# Shaping a minibinder for UPF0102 protein CO127_02330

The starting design is a 65-residue, three-helix minibinder that lies against UPF0102 protein CO127_02330, from Ignavibacteria, mainly through its first two helices. Every structure and binding outcome here is computed, and none has been tested experimentally.

Target sequence: MDESTRMIGDEGENAAVDFLQKNGFEIIERNYRYGKIGEIDIVAKDLSDGYTVFIEVKSRKTTYYGLPEEAITKNKQRQMRRMGTLYLYDKCLDEILCRFDVITVLNEDKDNPVINHYKNVIQLY

Starting binder: MNKSFFKKLAKQFKQEIEDDDDPEDLEKFLKDLKDEIKKKGNKNERLLFFVSILLAIFEYRRRRR

Structure prediction before any mutation:
């Protein structure tokens, strides 16, 4: 059970990374953590505009749950904002352009995952 | 240290306080953040002071209820 669940999550994140690299993103860091506060799944640079992008990866069974507002709870939005702010502080990144994206991965066919990328779904206050 | 970071952090906490939808979660976050900053040592003293002030303000408001 735990091993199978972890493999599904890892496969989803791996698929998201592959998608990003093929679509003009440079992966900066995976699974960033700030002690016991929380984590960020992927931090990437969008090479098209120079943005630093904080990415949440969600595995889904249907495309209906790929809508950003329906996919992200208020609690998760709050956590993402906190973590993005802490990341910038922790890395001493001042005056850097950043945004929050969500990638959904539909893994019913492990050889052909369906990936949707939702840009700029959350902003820092 | 005069960074836009502290302005952004303050704005975020102010907005979370004004939302008033989970004050216990914000207090827990501030306490946990304070603990983690202490582990990182002296380079984070300005952030530690800022977070400590926010936590003290939050606790003062709780006692006045």
């Amino acid at each position: 059970m735990d091993e199978s669940t972890r493999m599904i999550g890892d496969e989803g994140e791996n698929a998201a990374v592959d998608f990003l690299q093929k679509n003009g993103f440079e992966i900066i860091e995976r699974n960033y953590r700030y002690g016991k506060i929380g984590e960020i799944d992927i931090v990437a640079k969008d090479l098209s505009d120079g943005y630093t992008v904080f990415i949440e990866v969600k595995s889904r069974k249907t495309t209906y749950y790929g809508l950003p507002e329906e996919a992200i709870t208020k609690n998760k939005q709050r956590q993402m904002r906190r973590m993005g702010t802490l990341y910038l502080y922790d890395k001493c990144l001042d005056e850097i352009l950043c945004r929050f994206d969500v990638i959904t991965v539909l893994n019913e066919d492990k050889d052909n995952p369906v990936i949707n990328h939702y840009k700029n779904v959350i902003q820092l206050y | 240290m005069n960074k836009s970071f502290f302005k952004k952090l303050a704005k975020q906490f102010k907005q979370e306080i004004e939302d008033d939808d989970d004050p216990e979660d914000l207090e827990k976050f501030l306490k946990d953040l304070k603990d983690e900053i202490k582990k990182k040592g002296n380079k984070n003293e300005r952030l530690l002071f800022f977070v400590s002030i926010l936590l003290a303000i939050f606790e003062y408001r709780r006692r006045r209820r």

Helix 1 runs along the target's Thr85 and Tyr89 and reaches its terminal Tyr125. Acidic binder residues face the target's Lys36, Arg78 and Arg82, while helix 2 covers its Tyr34, Ile37 and Leu86.

Each design is built from the running best and compared with it. Swapped residues always belong to the binder, and the partners they touch belong to the target.

## Design 1: F5M, Q15E

In helix 1, Phe5 rests on Thr85 and Tyr89, and Gln15 on Tyr125. What do methionine and glutamate do here?

Prediction: The pair is predicted to be neutral, so the start remains the running best. Met5 trades Thr85 for Leu88, Leu93 and Asp94, while Glu15 keeps Tyr125.

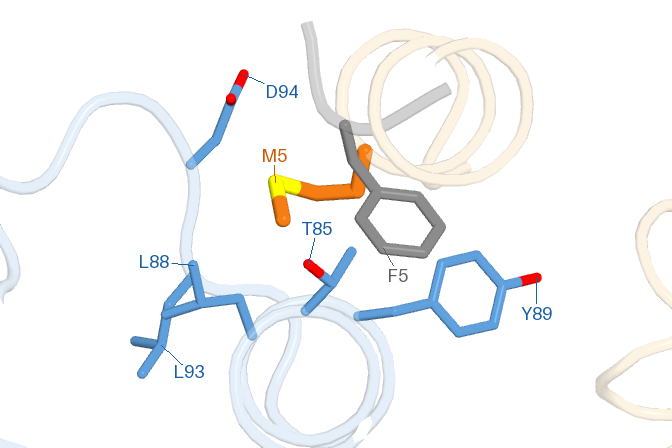
F5M near the target's Leu88 and Tyr89, with the old side chain gray, the new one orange and target residues blue. Throughout, dashed lines are the polar contacts of just the one model drawn; the text follows the consensus of the predictions, so the two can differ.

## Design 2: K11H, K40R

Lys11 touches Tyr125, and the loop residue Lys40 touches Tyr34 and pairs with Asp90. Can histidine and arginine stand in?

Prediction: Affinity is expected to stay about level, and neither swap is kept. Both retain their partners, arginine supplying the same positive charge for Asp90.

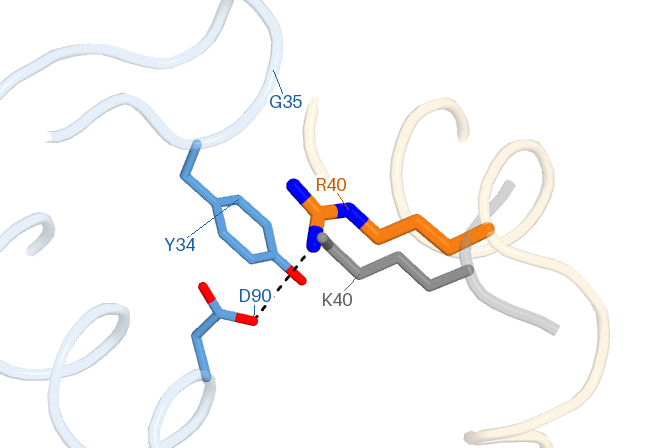
K40R beside the target's Tyr34 and Asp90.

## Design 3: S4F, L9R, K40R

Ser4 hydrogen-bonds to Asp94, Leu9 lies against Thr85, and Lys40 pairs with Asp90. What follows from a ring and two arginines?

Prediction: This design is predicted to bind more weakly and is dropped. The binder shifts, Phe4 finds no lasting partner, Arg9 only grazes the target and Arg40 misses Asp90. Since design 2 tolerates K40R, suspicion falls on the other swaps.

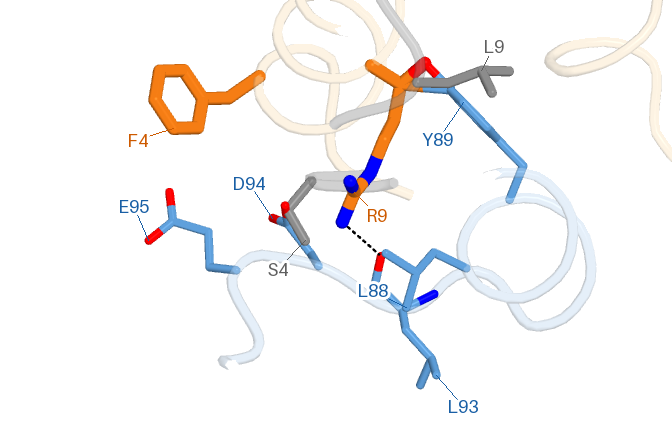
L9R and S4F near the target's Tyr89 and Asp94, with the old binder laid onto the new pose.

## Design 4: L33K, D35S

In helix 2, Leu33 contacts Tyr34 and Leu86, and Asp35 pairs with Lys36. How do lysine and serine fare?

Prediction: The swaps are expected to reduce affinity sharply and are discarded. No reliable binding arrangement emerges. Putting charge on a hydrophobic patch while removing a salt bridge is a plausible cause.

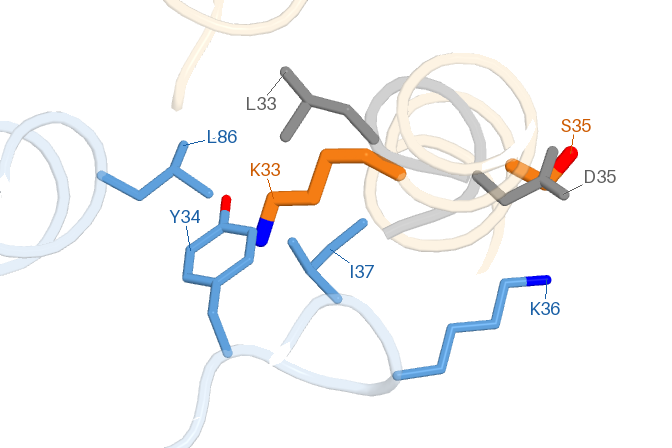
L33K and D35S near the target's Tyr34, Lys36 and Leu86, with the variant laid onto the earlier pose.

## Design 5: F5L, Q15N

Phe5 still sits on Thr85 and Tyr89, and Gln15 on Tyr125. What if both become smaller?

Prediction: The design is predicted to bind far more tightly and becomes the running best. Leu5 nestles among Leu88, Tyr89, Cys92, Leu93 and Asp94, and Asn15 keeps Tyr125. The binder's Leu9 gains Leu86 and Tyr89, and its Lys11 hydrogen-bonds to the Tyr125 backbone. Helix 1 seems better seated, though neither swap can claim sole credit.

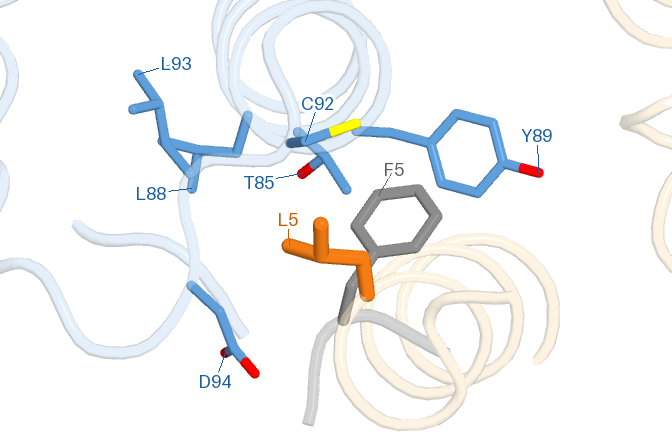
F5L among the target's Leu88, Tyr89, Cys92 and Leu93.

## Design 6: L9V, Q12M, V51S

Leu9 now spans Thr85, Leu86 and Tyr89, Gln12 touches Arg81, Arg82 and Tyr125, and Val51 in helix 3 has no regular partner. Where do these swaps lead?

Prediction: Together they are predicted to be strongly deleterious, and none is kept. Val9 reaches only Thr85, while Met12 trades Arg81 for Thr85. Valine may be too short, and Ser51, still away from the target, may weaken the binder's own packing.

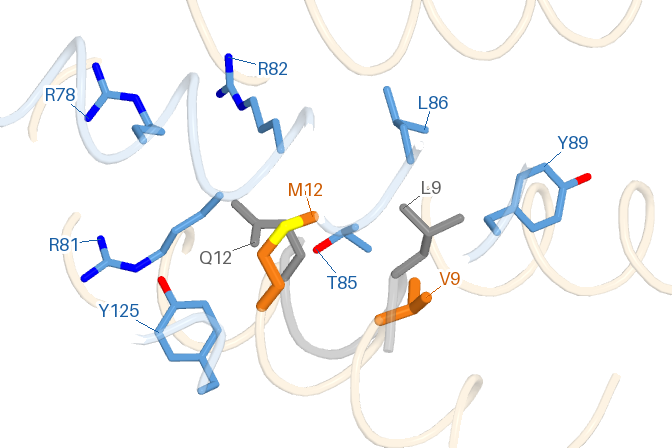
Q12M and L9V near the target's Arg82, Thr85 and Tyr89.

## Design 7: F29W, D32K

Phe29 sits among Ile37, Arg82 and Leu86, and Asp32 pairs with Lys36. What about a larger ring and a reversed charge?

Prediction: Much weaker binding is predicted, so the running best stands. Trp29 loses Leu86, and Lys32 merely brushes Ile37. The new lysine probably repels the target's Lys36.

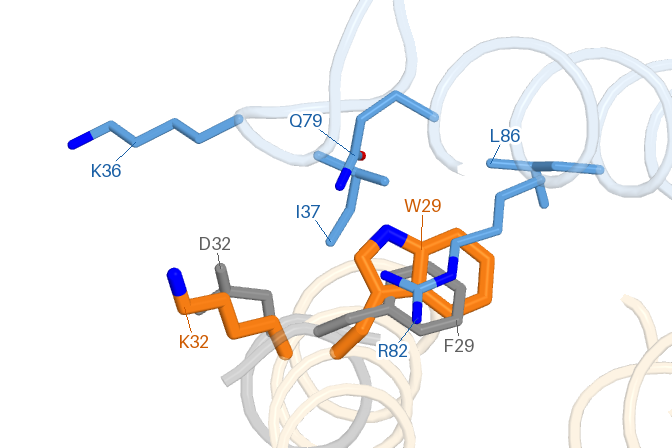
F29W and D32K near the target's Lys36, Ile37 and Leu86.

## Design 8: F29L, D32E, L33V

Phe29 and Asp32 have those same partners, and Leu33 touches Tyr34. What happens when each keeps its chemical class but changes size?

Prediction: A large drop in affinity is expected, and the design is set aside. It has no dependable placement on the target, perhaps because two smaller hydrophobic residues leave helix 2 poorly supported.

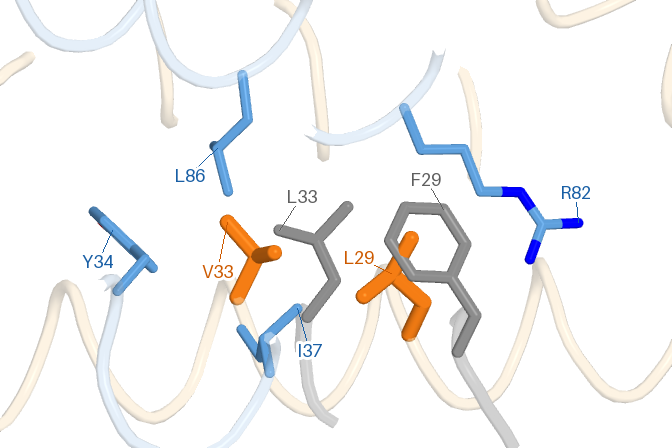
F29L and L33V near the target's Tyr34, Ile37 and Leu86.

## Design 9: S4A, Q12A, D32K

Ser4 bonds to Asp94, Gln12 meets Arg81, Arg82 and Tyr125, and Asp32 pairs with Lys36. How do two alanines and a lysine compare?

Prediction: They are predicted to bind far more weakly and are not kept. Ala4 loses the hydrogen bond, Ala12 retains only Tyr125, and Lys32 again gives up the salt bridge. Any of these losses could contribute.

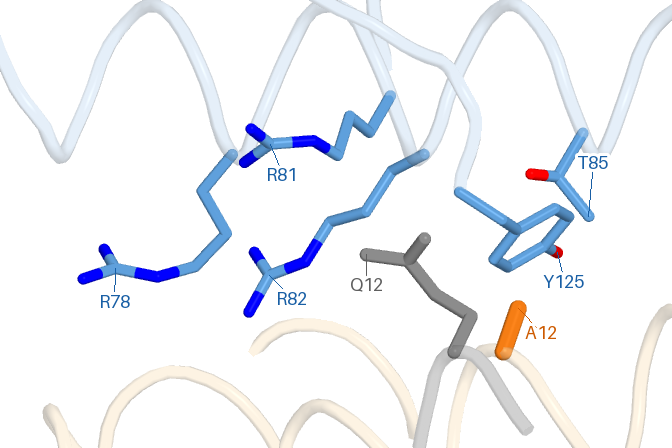
Q12A near the target's Arg81, Arg82 and Tyr125.

## Design 10: S4K, Q12M, N44D

Ser4 and Gln12 have the same partners, and the loop residue Asn44 hydrogen-bonds to Tyr89. What do lysine, methionine and aspartate bring?

Prediction: The trio is expected to enhance affinity and becomes the running best. Lys4 touches Asp94 and forms a salt bridge with Glu95, Met12 lies across Arg82, Thr85 and Tyr125, and Asp44 preserves the hydrogen bond. Lysine plausibly suits that acidic loop. Met12 also appears in design 6, so it guarantees nothing by itself.

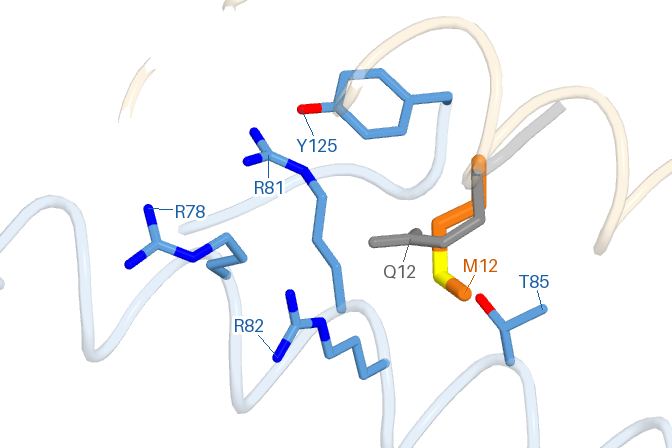
Q12M beside the target's Arg82, Thr85 and Tyr125.

## Design 11: L5W, M12Y, D44E

Leu5 contacts Leu88, Tyr89, Cys92 and Asp94, Met12 covers Arg82, Thr85 and Tyr125, and Asp44 bonds to Tyr89. What if all three grow?

Prediction: The effect is predicted to be strongly deleterious, and the swaps are dropped. Tyr12 adds Arg81 and a hydrogen bond to the Arg82 backbone, and Glu44 keeps Tyr89, but Trp5 loses Cys92 and Asp94. The bulky rings may unseat helix 1.

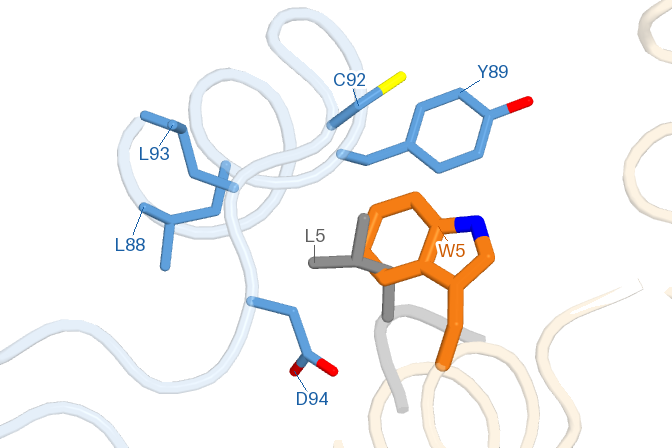
L5W near the target's Leu88, Tyr89 and Cys92.

## Design 12: L5F, L33I, E36D

Leu5 sits by Leu88 and Tyr89, and Leu33 now touches Ile37. Glu36 in helix 2 lies along Tyr34, Gly35 and Ile37 and hydrogen-bonds to the Lys36 backbone. How do related side chains fare?

Prediction: Binding is predicted to be much weaker, leaving the running best unchanged. Phe5 trades Leu88 for Leu93, and Ile33 keeps Ile37. Asp36 seems too short for the backbone bond, and the binder's Lys40 loses both partners.

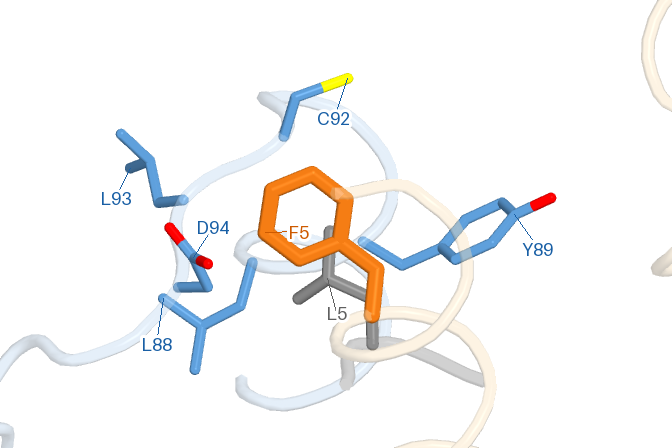
L5F near the target's Leu88, Tyr89 and Leu93.

## Design 13: L33Y, D44G

Leu33 touches Ile37, and Asp44 bonds to Tyr89. What comes of enlarging one side chain and removing the other?

Prediction: This is expected to reduce affinity and is not kept. Tyr33 adds Tyr34 and Leu86, but Gly44 lets go of Tyr89. That loss, or a more flexible loop, may outweigh the extra packing.

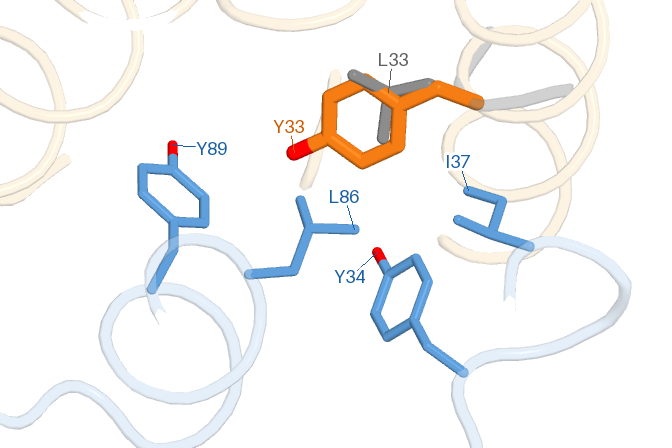
L33Y among the target's Tyr34, Ile37 and Leu86.

## Design 14: D21E, E36H

The loop residue Asp21 pairs with Arg78, and Glu36 bonds to the Lys36 backbone. Can glutamate and histidine take their places?

Prediction: The pair is predicted to be neutral, so the running best stays. Glu21 hardly reaches Arg78, His36 keeps only Tyr34 and Gly35, and the salt bridges to the target's Lys36 disappear. The contacts do not explain why this costs so little.

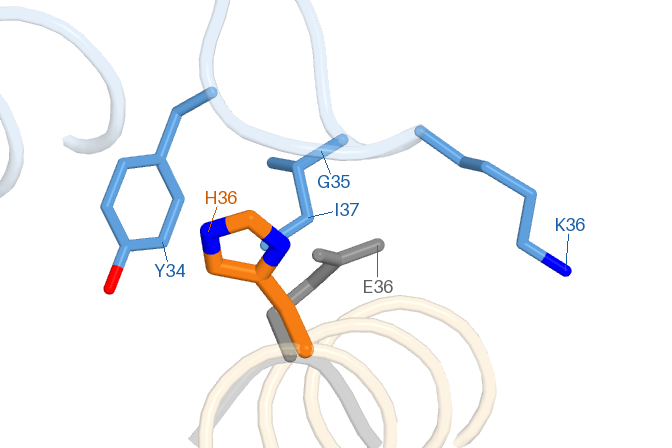
E36H beside the target's Tyr34, Gly35 and Lys36.

## Design 15: M1F, L9R

The terminal Met1 has no regular partner, while Leu9 rests on Thr85 and Tyr89. What do phenylalanine and arginine change?

Prediction: Affinity is expected to fall steeply, and both are discarded. Phe1 stays free, and Arg9 hydrogen-bonds to the Leu88 backbone and to Tyr89. As in design 3, the binder shifts, here costing its Lys4 both partners. Arginine seems a poor fit for leucine's place.

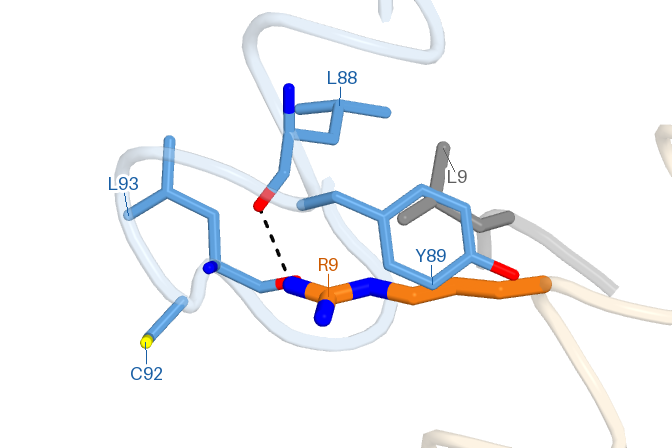
L9R near the target's Leu88 and Tyr89, with the old binder laid onto the new pose.

## Design 16: M1R, E36N

Met1 is free, and Glu36 follows the target from Tyr34 to Ile37. How do arginine and asparagine behave?

Prediction: The design is predicted to bind more weakly and is dropped. Arg1 only skims Cys92 and Asp94, and Asn36 retains just Tyr34. The shorter side chain may cover too little of this stretch.

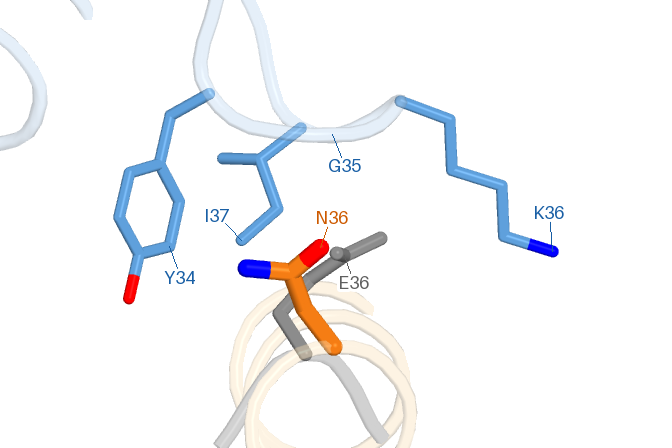
E36N near the target's Tyr34 and Lys36.

## Design 17: M12Q, D21Q

Met12 covers Arg82, Thr85 and Tyr125, and Asp21 pairs with Arg78. What if both become glutamine?

Prediction: These swaps are predicted to be deleterious and are not kept. Gln12 touches only Arg81 and Tyr125, and Gln21 forms no salt bridge. Design 14 tolerates losing that bridge, hinting that methionine's packing matters, although the lost charge could too.

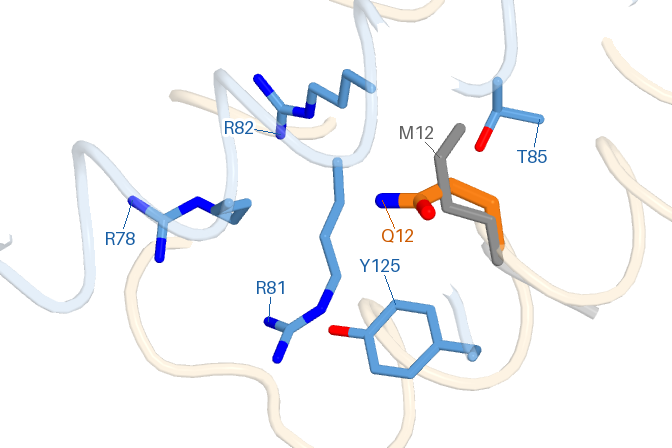
M12Q near the target's Arg81, Thr85 and Tyr125.

## Design 18: L5I, E36R, K40F

Leu5 reaches from Leu88 to Asp94, Glu36 bonds to the Lys36 backbone, and Lys40 meets Tyr34 and Asp90. What do these three swaps do?

Prediction: They are expected to reduce affinity greatly, so the running best holds. Ile5 loses Cys92 and Asp94, Arg36 keeps only Tyr34, and Phe40 disengages. Isoleucine's branching may fit poorly, and arginine may repel the target's Lys36.

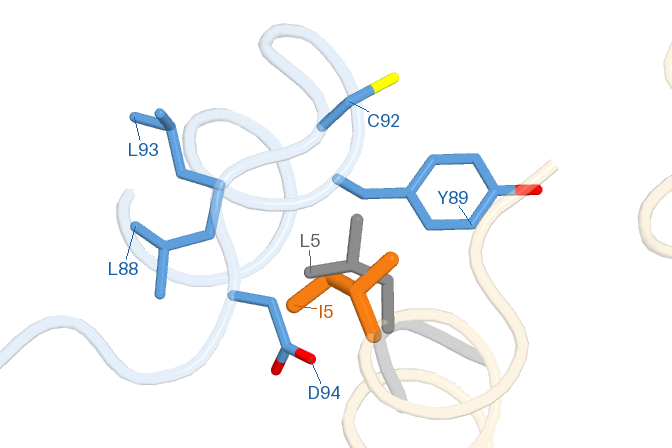
L5I near the target's Leu88, Tyr89 and Cys92.

## Design 19: M1E, E36A

Met1 has no partner, and Glu36 lies along Tyr34, Gly35 and Ile37. What happens when the first gains a charge and the second loses one?

Prediction: Weaker binding is predicted, and neither is kept. Glu1 stays free, Ala36 touches only Tyr34, and the salt bridges to the target's Lys36 vanish. Design 14 loses those too, so alanine's small size may matter more.

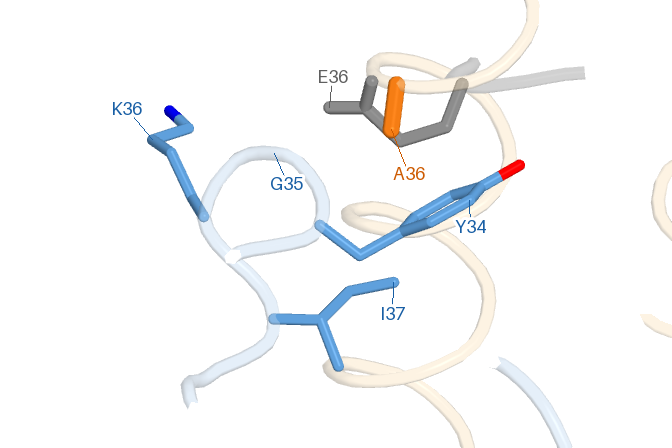
E36A near the target's Tyr34, Gly35 and Lys36.

## The overall best

Design 10 is the overall best, carrying S4K, F5L, Q12M, Q15N and N44D. It is predicted to bind far more tightly than the start, with a confidently modelled interface.

Final binder: MNKKLFKKLAKMFKNEIEDDDDPEDLEKFLKDLKDEIKKKGNKDERLLFFVSILLAIFEYRRRRR

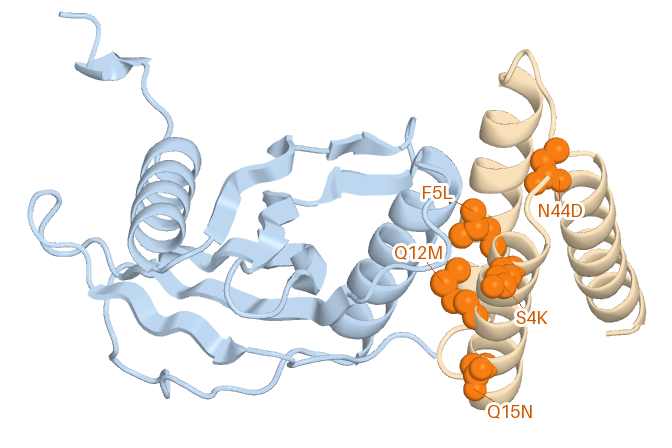
The final complex, with the target pale blue, the binder pale orange and side chains that differ from the start as orange spheres.

## What this target wants

Because the swaps come in groups, preferences at single positions are inferences. On helix 1, the predictions favor leucines at binder positions 5 and 9 against the target's surface around Tyr89. They also favor Lys4 facing the target's Glu95, and Met12 and Asn15 beside its Tyr125.

On helix 2, they favor Phe29 and a sizeable hydrophobic residue at 33 against the target's Ile37, and a long side chain at 36, where glutamate can reach the target's backbone. Acidic binder residues at 16, 21, 22, 25, 32 and 35 complement the target's Arg78, Arg82 and Lys36. Beyond that helix, a positive residue at binder position 40 suits the target's Asp90, and a hydrogen-bonding one at 44 suits its Tyr89.

The predictions disfavor designs with large rings or isoleucine at 5, arginine or valine at 9, lysine at 32 or 33, short side chains at 36, or glycine at 44.